# Substitutions in a minibinder against a GspE N-terminal domain protein

The binder covered a surface of helix, loop and strand, with nonpolar side chains lying among polar and charged ones. This surface belonged to the target, a type II secretion system protein GspE N-terminal domain-containing protein from unclassified Candidatus Omnitrophota.

Target sequence: MVADSGIFVNKKGRLGEILLNRKMVVRKQLSRALNIQKKDKRFIGEILTTLGFVSEKDVVAALSAQCKLPYIAIDQYDIKQEVLNIIPRQIAFKYCVVPLDCVGNILSIAMSNPLDFSVLQELKQDTSCEIVPFISTRMEIDHALNNLYGGN

Starting binder, 94 residues: GLEISEELKEKVKKIIDFLFDNGILYSIHYGSPYFVPSIEDELKENGIDLKDILSKEEIEIYEKAIKLEEKGDPEEVKKAYQRLLIDIFRKAYQ

In silico complex, binder last:
Amino acid sequence: MVADSGIFVNKKGRLGEILLNRKMVVRKQLSRALNIQKKDKRFIGEILTTLGFVSEKDVVAALSAQCKLPYIAIDQYDIKQEVLNIIPRQIAFKYCVVPLDCVGNILSIAMSNPLDFSVLQELKQDTSCEIVPFISTRMEIDHALNNLYGGN
Amino acid sequence: GLEISEELKEKVKKIIDFLFDNGILYSIHYGSPYFVPSIEDELKENGIDLKDILSKEEIEIYEKAIKLEEKGDPEEVKKAYQRLLIDIFRKAYQ
């Protein structure tokens, strides 16, 4: 198995099937969320959470296993100002990502869905960095964005 | 900067696989992103030396985390291990 851009992601796994196999949802619940997703372009994990069928913790655990990427508690990581400057506020809010650290041209970020490869590709183009994604809940990302970029 | 040889890349992959295969450090059920006990002894028992892939600066972070764990400062331990984990996963891209 070859990691895409060094990311250890299992491309054959689907989050819904992982949640079913872990008995975190039943097929009826997943089917309802998938029907909603046809008209609502949100990440399926967010839809399932909003419906109350899974917790954010369950989604994070499933994504971590699927992608072999760790969960990061953003508020427990000291993010330097020069790292924040790599992703302008407009871009960070647009993609719902938080830059964590940068060493050389490798930029580590937090995002709620590391399977969103289009966001990863656009960030690579916008920053000229190799992107290493880590997993945080959507709530943690929203709070971090407001605290780090919007706290004027 | 640290250049990733094929040998170093293989060691990094083994460490990442060990962490996930043994369920280490990723349950948010404890309110922490990391399993608290030191993993160095478990890795060495399996023939994996974490320090083989760490820079001098990263070794200092790791040794600080061990001392913080011994002192029972759980918030600072979480911060130190989180920094180390980001450093390890970054090496998979080098």
């Amino acid at each position: 198995m070859v990691a895409d851009s060094g990311i250890f992601v299992n491309k054959k796994g689907r989050l819904g099937e992982i949640l079913l196999n872990r008995k975190m949802v039943v097929r009826k619940q997943l089917s309802r969320a998938l029907n909603i997703q046809k008209k609502d372009k949100r990440f399926i994990g967010e839809i399932l959470t909003t419906l109350g069928f899974v917790s954010e913790k369950d989604v994070v655990a499933a994504l971590s296993a699927q992608c072999k990427l760790p969960y990061i508690a953003i508020d427990q990581y000291d993010i330097k100002q020069e790292v924040l400057n790599i992703i302008p506020r407009q871009i960070a809010f647009k993609y719902c990502v938080v830059p964590l650290d940068c060493v050389g041209n490798i930029l580590s970020i937090a995002m709620s869905n590391p399977l969103d490869f289009s966001v990863l590709q656009e960030l690579k183009q916008d920053t000229s960095c190799e992107i290493v994604p880590f997993i945080s809940t959507r709530m943690e990302i929203d709070h971090a964005l407001n605290n780090l970029y919007g706290g004027n | 900067g640290l250049e990733i040889s094929e040998e170093l890349k293989e060691k990094v992959k083994k460490i990442i696989d060990f962490l996930f295969d043994n369920g280490i450090l990723y349950s948010i059920h404890y309110g922490s992103p990391y399993f608290v006990p030191s993993i160095e002894d478990e890795l060495k028992e399996n023939g994996i030396d974490l320090k083989d892939i760490l820079s001098k600066e990263e070794i200092e972070i790791y040794e600080k985390a061990i001392k913080l764990e011994e002192k029972g400062d759980p918030e600072e331990v979480k911060k130190a291990y989180q920094r180390l984990l980001i450093d390890i996963f970054r090496k998979a891209y080098q």

All structures were computer models, and all effects on binding were predicted from them rather than measured. Each candidate was made by substituting binder residues in the current lead, initially the starting design.

## L85F and Y93T

In binder helix 5, Leu85 had rested on target Pro70, and Tyr93 on target Ser5 and Val132. Predicted affinity fell sharply with L85F and Y93T. No reliable complex emerged, so crowding at position 85 and loss of the ring at 93 remained only possible causes.

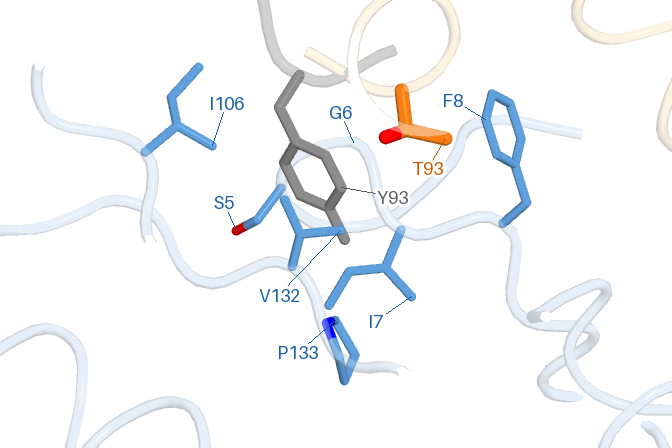
Y93T overlaid on the earlier pose near target Ser5, Ile106 and Val132, with the old side chain gray, the new one orange and target residues blue. In every panel, a dashed line is a polar contact in that particular model; a bond that most other predictions lack is treated as absent in the text.

## P33V and I86R

Binder loop residue Pro33 had made no lasting contact, whereas Ile86 in helix 5 had met target Ile72, Tyr77, Leu100 and Phe134. With P33V and I86R, modelled binding weakened greatly. The binder could not be placed reliably; a charge probably suited this nonpolar patch poorly, although losing the proline may have contributed.

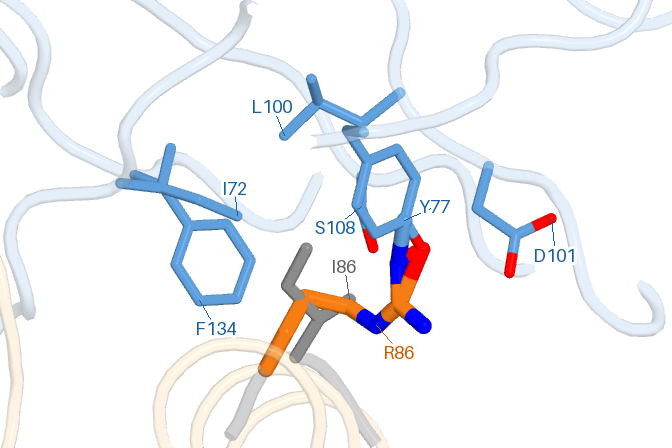
I86R near target Ile72, Tyr77, Leu100 and Phe134.

## I86V and A92L

I86V shortened the same isoleucine, and A92L enlarged a helix 5 residue without a regular partner. Predicted binding moved upward, and both were carried forward. Val86 retained target Tyr77 and Phe134, while Leu92 made no steady contact. Binder Lys79 gained a salt bridge to target Asp78, and binder Arg83 left target Tyr77. These contacts did not clearly explain the gain.

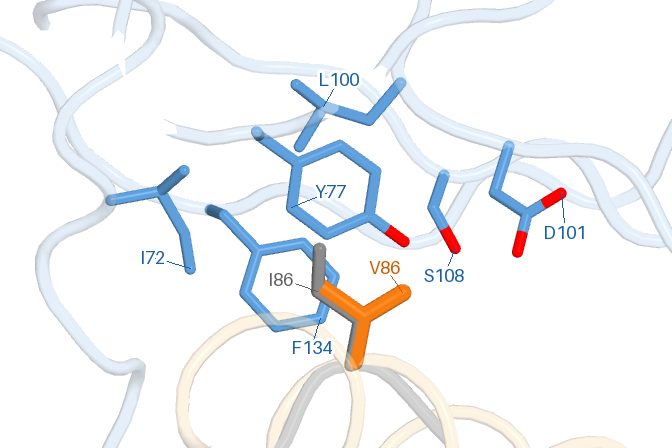
I86V near target Ile72, Tyr77 and Phe134.

## E75R and Y93F

In helix 5, Glu75 had grazed target Gln76, and Tyr93 had lain against target Ile106 and Val132. With E75R and Y93F, computed association was on par with the current lead, which was retained. Both new residues kept those contacts, suggesting that the tyrosine hydroxyl was dispensable.

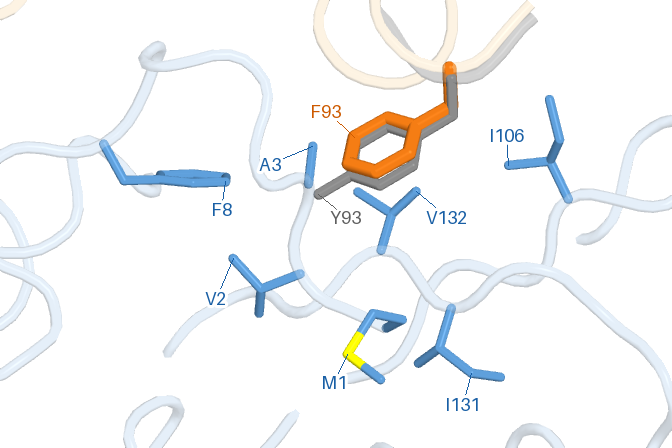
Y93F near target Ile106 and Val132.

## H29M, Y30F and F89Y

In helix 2, His29 had hydrogen-bonded to target Ser64 and the Tyr71 backbone, and Tyr30 had brushed target Ala61. Phe89 in helix 5 had covered target Leu69, Pro70 and Phe134. Predicted affinity improved with H29M, Y30F and F89Y, and all three were kept.

Met29 packed against target Pro70 and Tyr71, and Phe30 against target Lys57, Val60 and Tyr71. Tyr89 preserved the ring's contacts and added a hydrogen bond to the backbone of target Lys68. Either the nonpolar packing or the new bond could have been responsible.

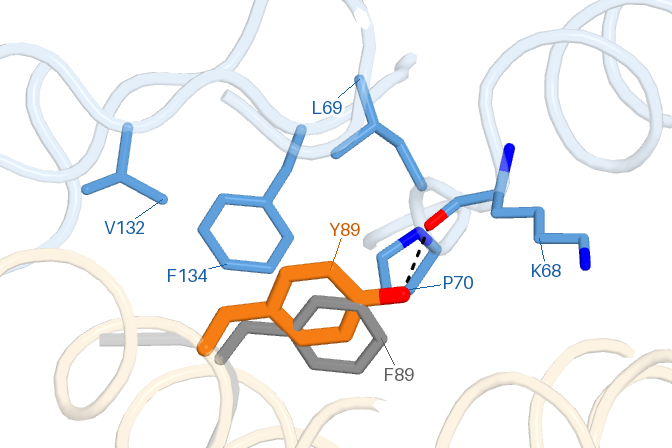
F89Y near target Lys68, Leu69, Pro70 and Phe134.

## K13R and I66V

Neither Lys13 in helix 1 nor Ile66 in helix 4 had consistently reached the target. With K13R and I66V, expected binding held steady, and neither was kept. Arg13 reached target Gly6, apparently to little effect, and Val66 stayed out of contact.

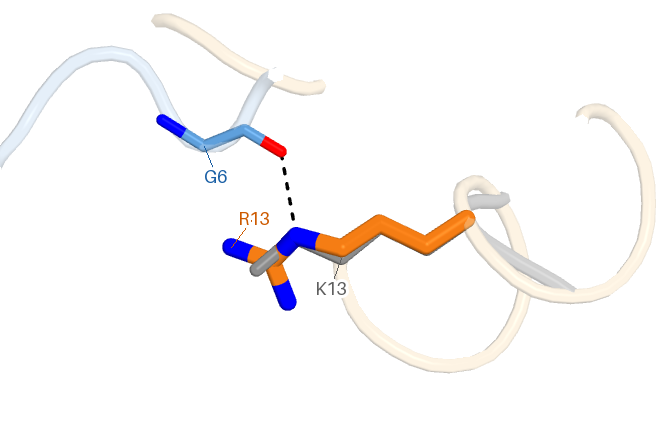
K13R near target Gly6.

## M29F, K79Y and L85Y

Met29 had touched target Pro70 and Tyr71; in helix 5, Lys79 had met target Gln76, and Leu85 target Pro70. M29F, K79Y and L85Y moved predicted binding downward. Tyr79 added target Ala73, but Phe29 lost target Tyr71, and Tyr85 only skimmed the surface. Binder Gln82 also lost its bond to the target Gln76 backbone. The rings may have fitted less closely than the flexible chains they replaced.

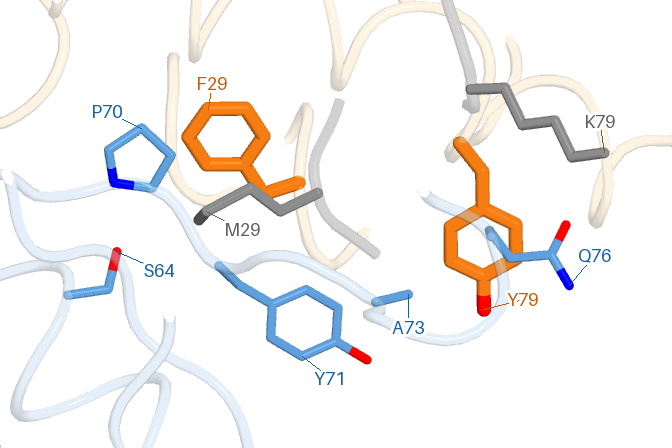
M29F and K79Y near target Pro70, Tyr71, Ala73 and Gln76.

## K13R, F20Y and E42I

Phe20 in helix 1 had lain across target Ser64, Ala65, Lys68 and Leu69; binder Lys13 and Glu42 (helix 3) had no steady partners. With K13R, F20Y and E42I, modelled association was disfavored relative to the current lead. Tyr20 bonded to the target Leu69 backbone but left Ala65, Arg13 met target Ile7, and Ile42 remained out of contact. The contacts did not single out a cause.

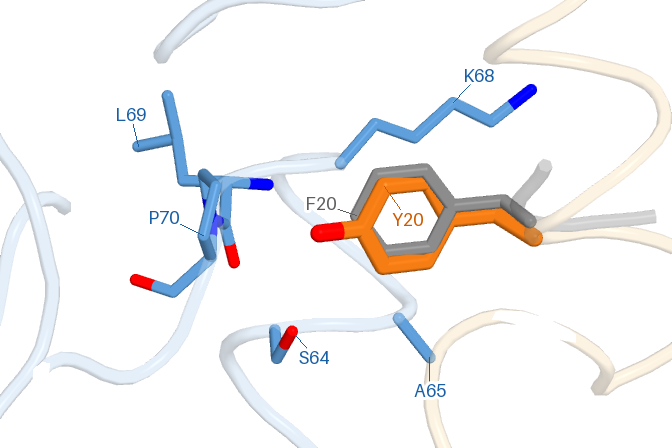
F20Y near target Ser64, Ala65, Lys68 and Leu69.

## F30M and Y89K

Phe30 had engaged target Lys57, Val60 and Tyr71, while Tyr89 had spanned target Lys68, Leu69, Pro70 and Phe134. Predicted affinity dropped steeply with F30M and Y89K, and no dependable pose was found. Losing both rings, with a charge introduced at a largely nonpolar site, was the likely reason.

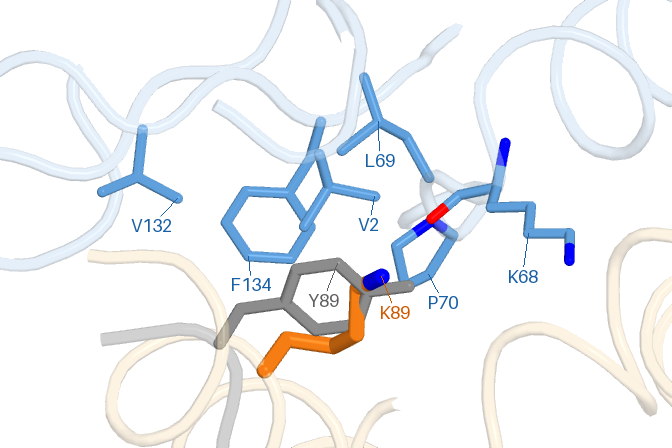
Y89K overlaid on the earlier pose near target Leu69, Pro70 and Phe134.

## Q82I and Y89E

Gln82 in helix 5 had hydrogen-bonded to the backbone of target Ala73 and Gln76, and Tyr89 to that of target Lys68. With Q82I and Y89E, computed binding weakened greatly, leaving the binder's placement uncertain. Isoleucine lacks the amide for those bonds, and glutamate probably suited the nonpolar site poorly.

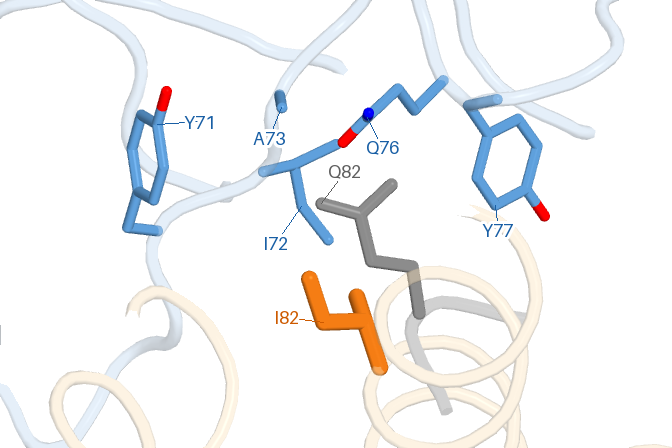
Q82I overlaid on the earlier pose near target Ile72, Ala73 and Gln76.

## F20G, M29Y and Y93W

Phe20 had covered target Ser64, Ala65, Lys68 and Leu69, and Met29 target Pro70 and Tyr71. Tyr93 had met target Ile106, Val132 and the Met1 backbone. For F20G, M29Y and Y93W, the predicted direction of binding was downward.

The binder shifted: Gly20 scarcely reached target Ala65, and Tyr29 moved to target Lys57. Trp93 bonded to the target Ser5 backbone and packed broadly, but apparently could not offset the packing lost elsewhere.

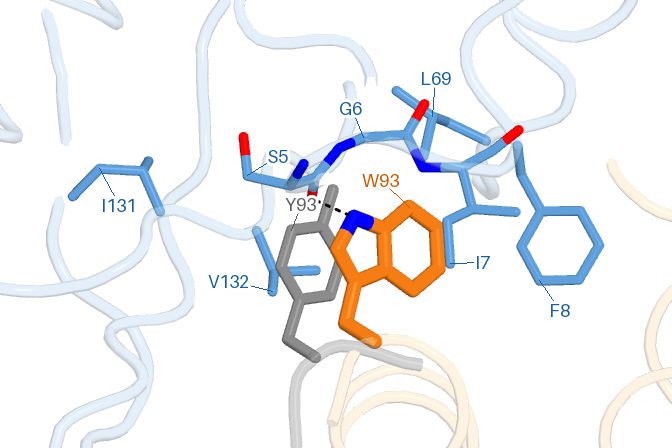
Y93W near target Ser5, Gly6, Leu69 and Val132.

## F20Y and L25M

F20Y added a hydroxyl to the ring beside target Ser64 and Leu69, and L25M replaced a helix 2 residue lacking steady contact. Predicted association was favored over the current lead, and both were adopted.

Tyr20 hydrogen-bonded to target Ser64 and the Leu69 backbone while retaining Ala65. Met25 reached target Pro70, and binder Met29 added target Ser64. Because F20Y had also appeared in a weaker candidate, any benefit from it seemed to depend on the accompanying substitutions.

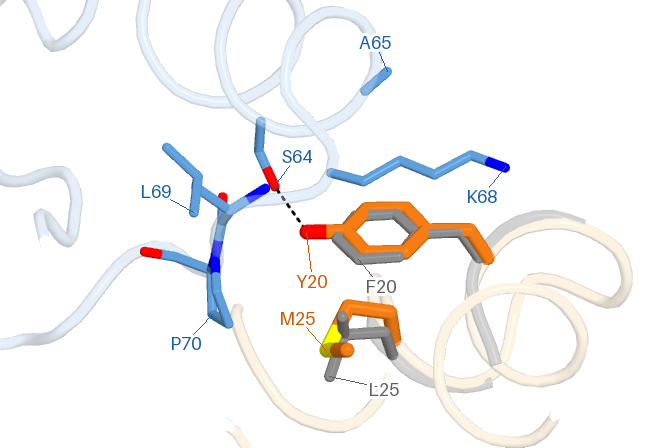
F20Y and L25M near target Ser64, Leu69 and Pro70.

## K78Y and R90L

In helix 5, Lys78 had touched target Gln76, and Arg90 had formed a salt bridge with target Asp101 while lying on Val103 and Ile106. Expected affinity worsened with K78Y and R90L. Tyr78 added target Ala73 and Leu90 added target Val132, but the salt bridge disappeared, as did the bond from binder Gln82 to target Gln76. Extra packing seemingly did not replace these polar interactions.

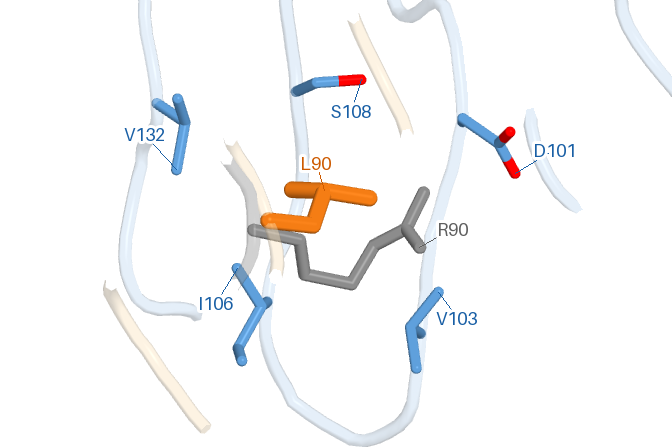
R90L near target Asp101, Val103, Ile106 and Val132.

## Y20E and F30I

Tyr20 had bonded to target Ser64 and Leu69, and Phe30 had rested on target Lys57, Ala61 and Tyr71. With Y20E and F30I, predicted binding weakened severely. Glu20 kept only target Ala65, forming no salt bridge with nearby Lys68, and Ile30 lost steady contact. Both sites probably benefited from an aromatic ring's reach and flat face.

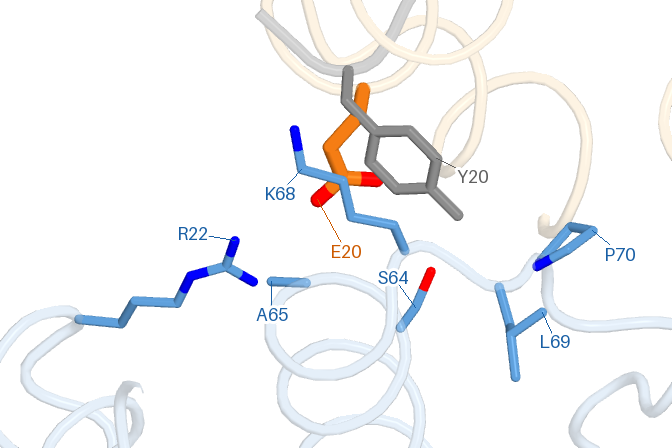
Y20E near target Ser64, Ala65 and Lys68.

## Y26Q, M29V and L92S

Tyr26 in helix 2 had grazed target Lys57 and Ala61. Met29 had contacted target Ser64, Pro70 and Tyr71, and Leu92 by now lay on target Phe8. Y26Q, M29V and L92S sent computed binding downward. None of the replacements held a contact, and binder Met25 left target Pro70, suggesting that the smaller side chains fell short of the surface.

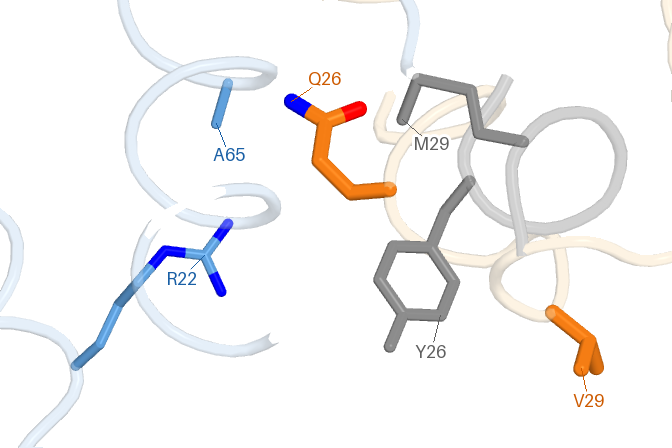
M29V and Y26Q near target Arg22 and Ala65, with the old binder overlaid on the new pose.

## M29Y and R90Y

Met29 had sat against target Ser64, Pro70 and Tyr71, and Arg90 had paired with target Asp101. With M29Y and R90Y, modelled association was strongly disfavored relative to the current lead. Tyr29 found no steady partner, and Tyr90 kept target Val103 and Ile106 without the salt bridge. Binder Tyr20 also lost its bond to target Ser64, so the disruption probably spread beyond the substituted sites.

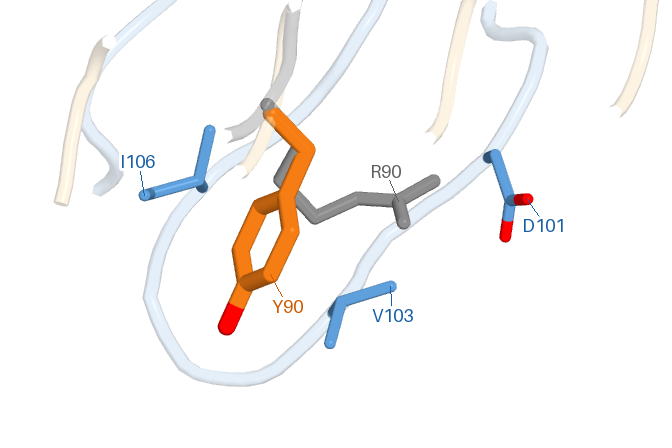
R90Y near target Asp101, Val103 and Ile106.

## K13F, D17L and Q82I

In helix 1, Lys13 now lay on target Ile7 and Phe8, and Asp17 formed a salt bridge with target Lys68. Gln82 had bonded to the target backbone at Ala73 and Gln76. Predicted affinity fell greatly with K13F, D17L and Q82I. All three replacements still touched the target, but the salt bridge and backbone bonds were gone, which plausibly explained the decline.

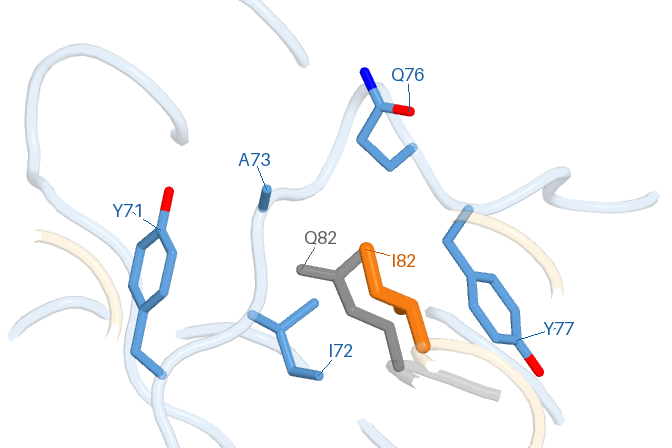
Q82I near target Ile72, Ala73 and Gln76.

## The resulting design

The best design carried F20Y, L25M, H29M, Y30F, I86V, F89Y and A92L. It was predicted to bind far better than the start, with a confidently modelled interface.

Final sequence: GLEISEELKEKVKKIIDFLYDNGIMYSIMFGSPYFVPSIEDELKENGIDLKDILSKEEIEIYEKAIKLEEKGDPEEVKKAYQRLLVDIYRKLYQ

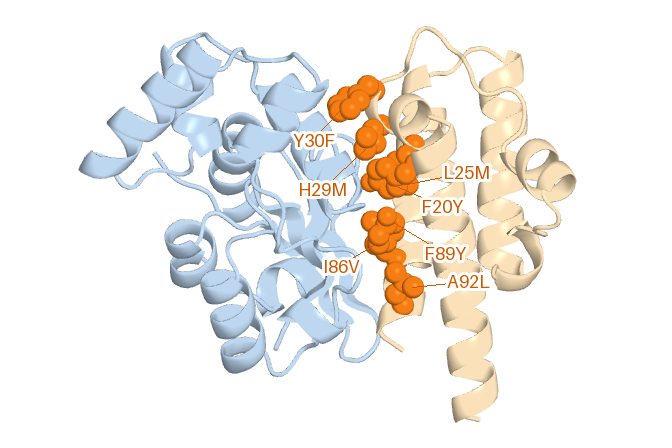
The whole final complex, with the target pale blue, the binder pale orange and side chains that differ from the start as orange spheres.

## What the predictions favored

Because substitutions came in groups, preferences at single positions were inferred. Along target Ser64 to Tyr71, the predictions favored tyrosines at binder positions 20 and 89, combining packing with backbone hydrogen bonds, together with flexible methionines at 25 and 29 and phenylalanine at 30. Over the target's strands, they favored a compact nonpolar residue at binder position 86 and accepted tyrosine or phenylalanine at 93.

They also favored keeping the binder's polar anchors: Asp17 for target Lys68, Gln82 for the target backbone at Ala73 and Gln76, and Arg90 for target Asp101. The changes to avoid were hydrophobic replacements of those anchors, charges at binder positions 20, 86 or 89, and phenylalanine, tyrosine or valine in place of Met29.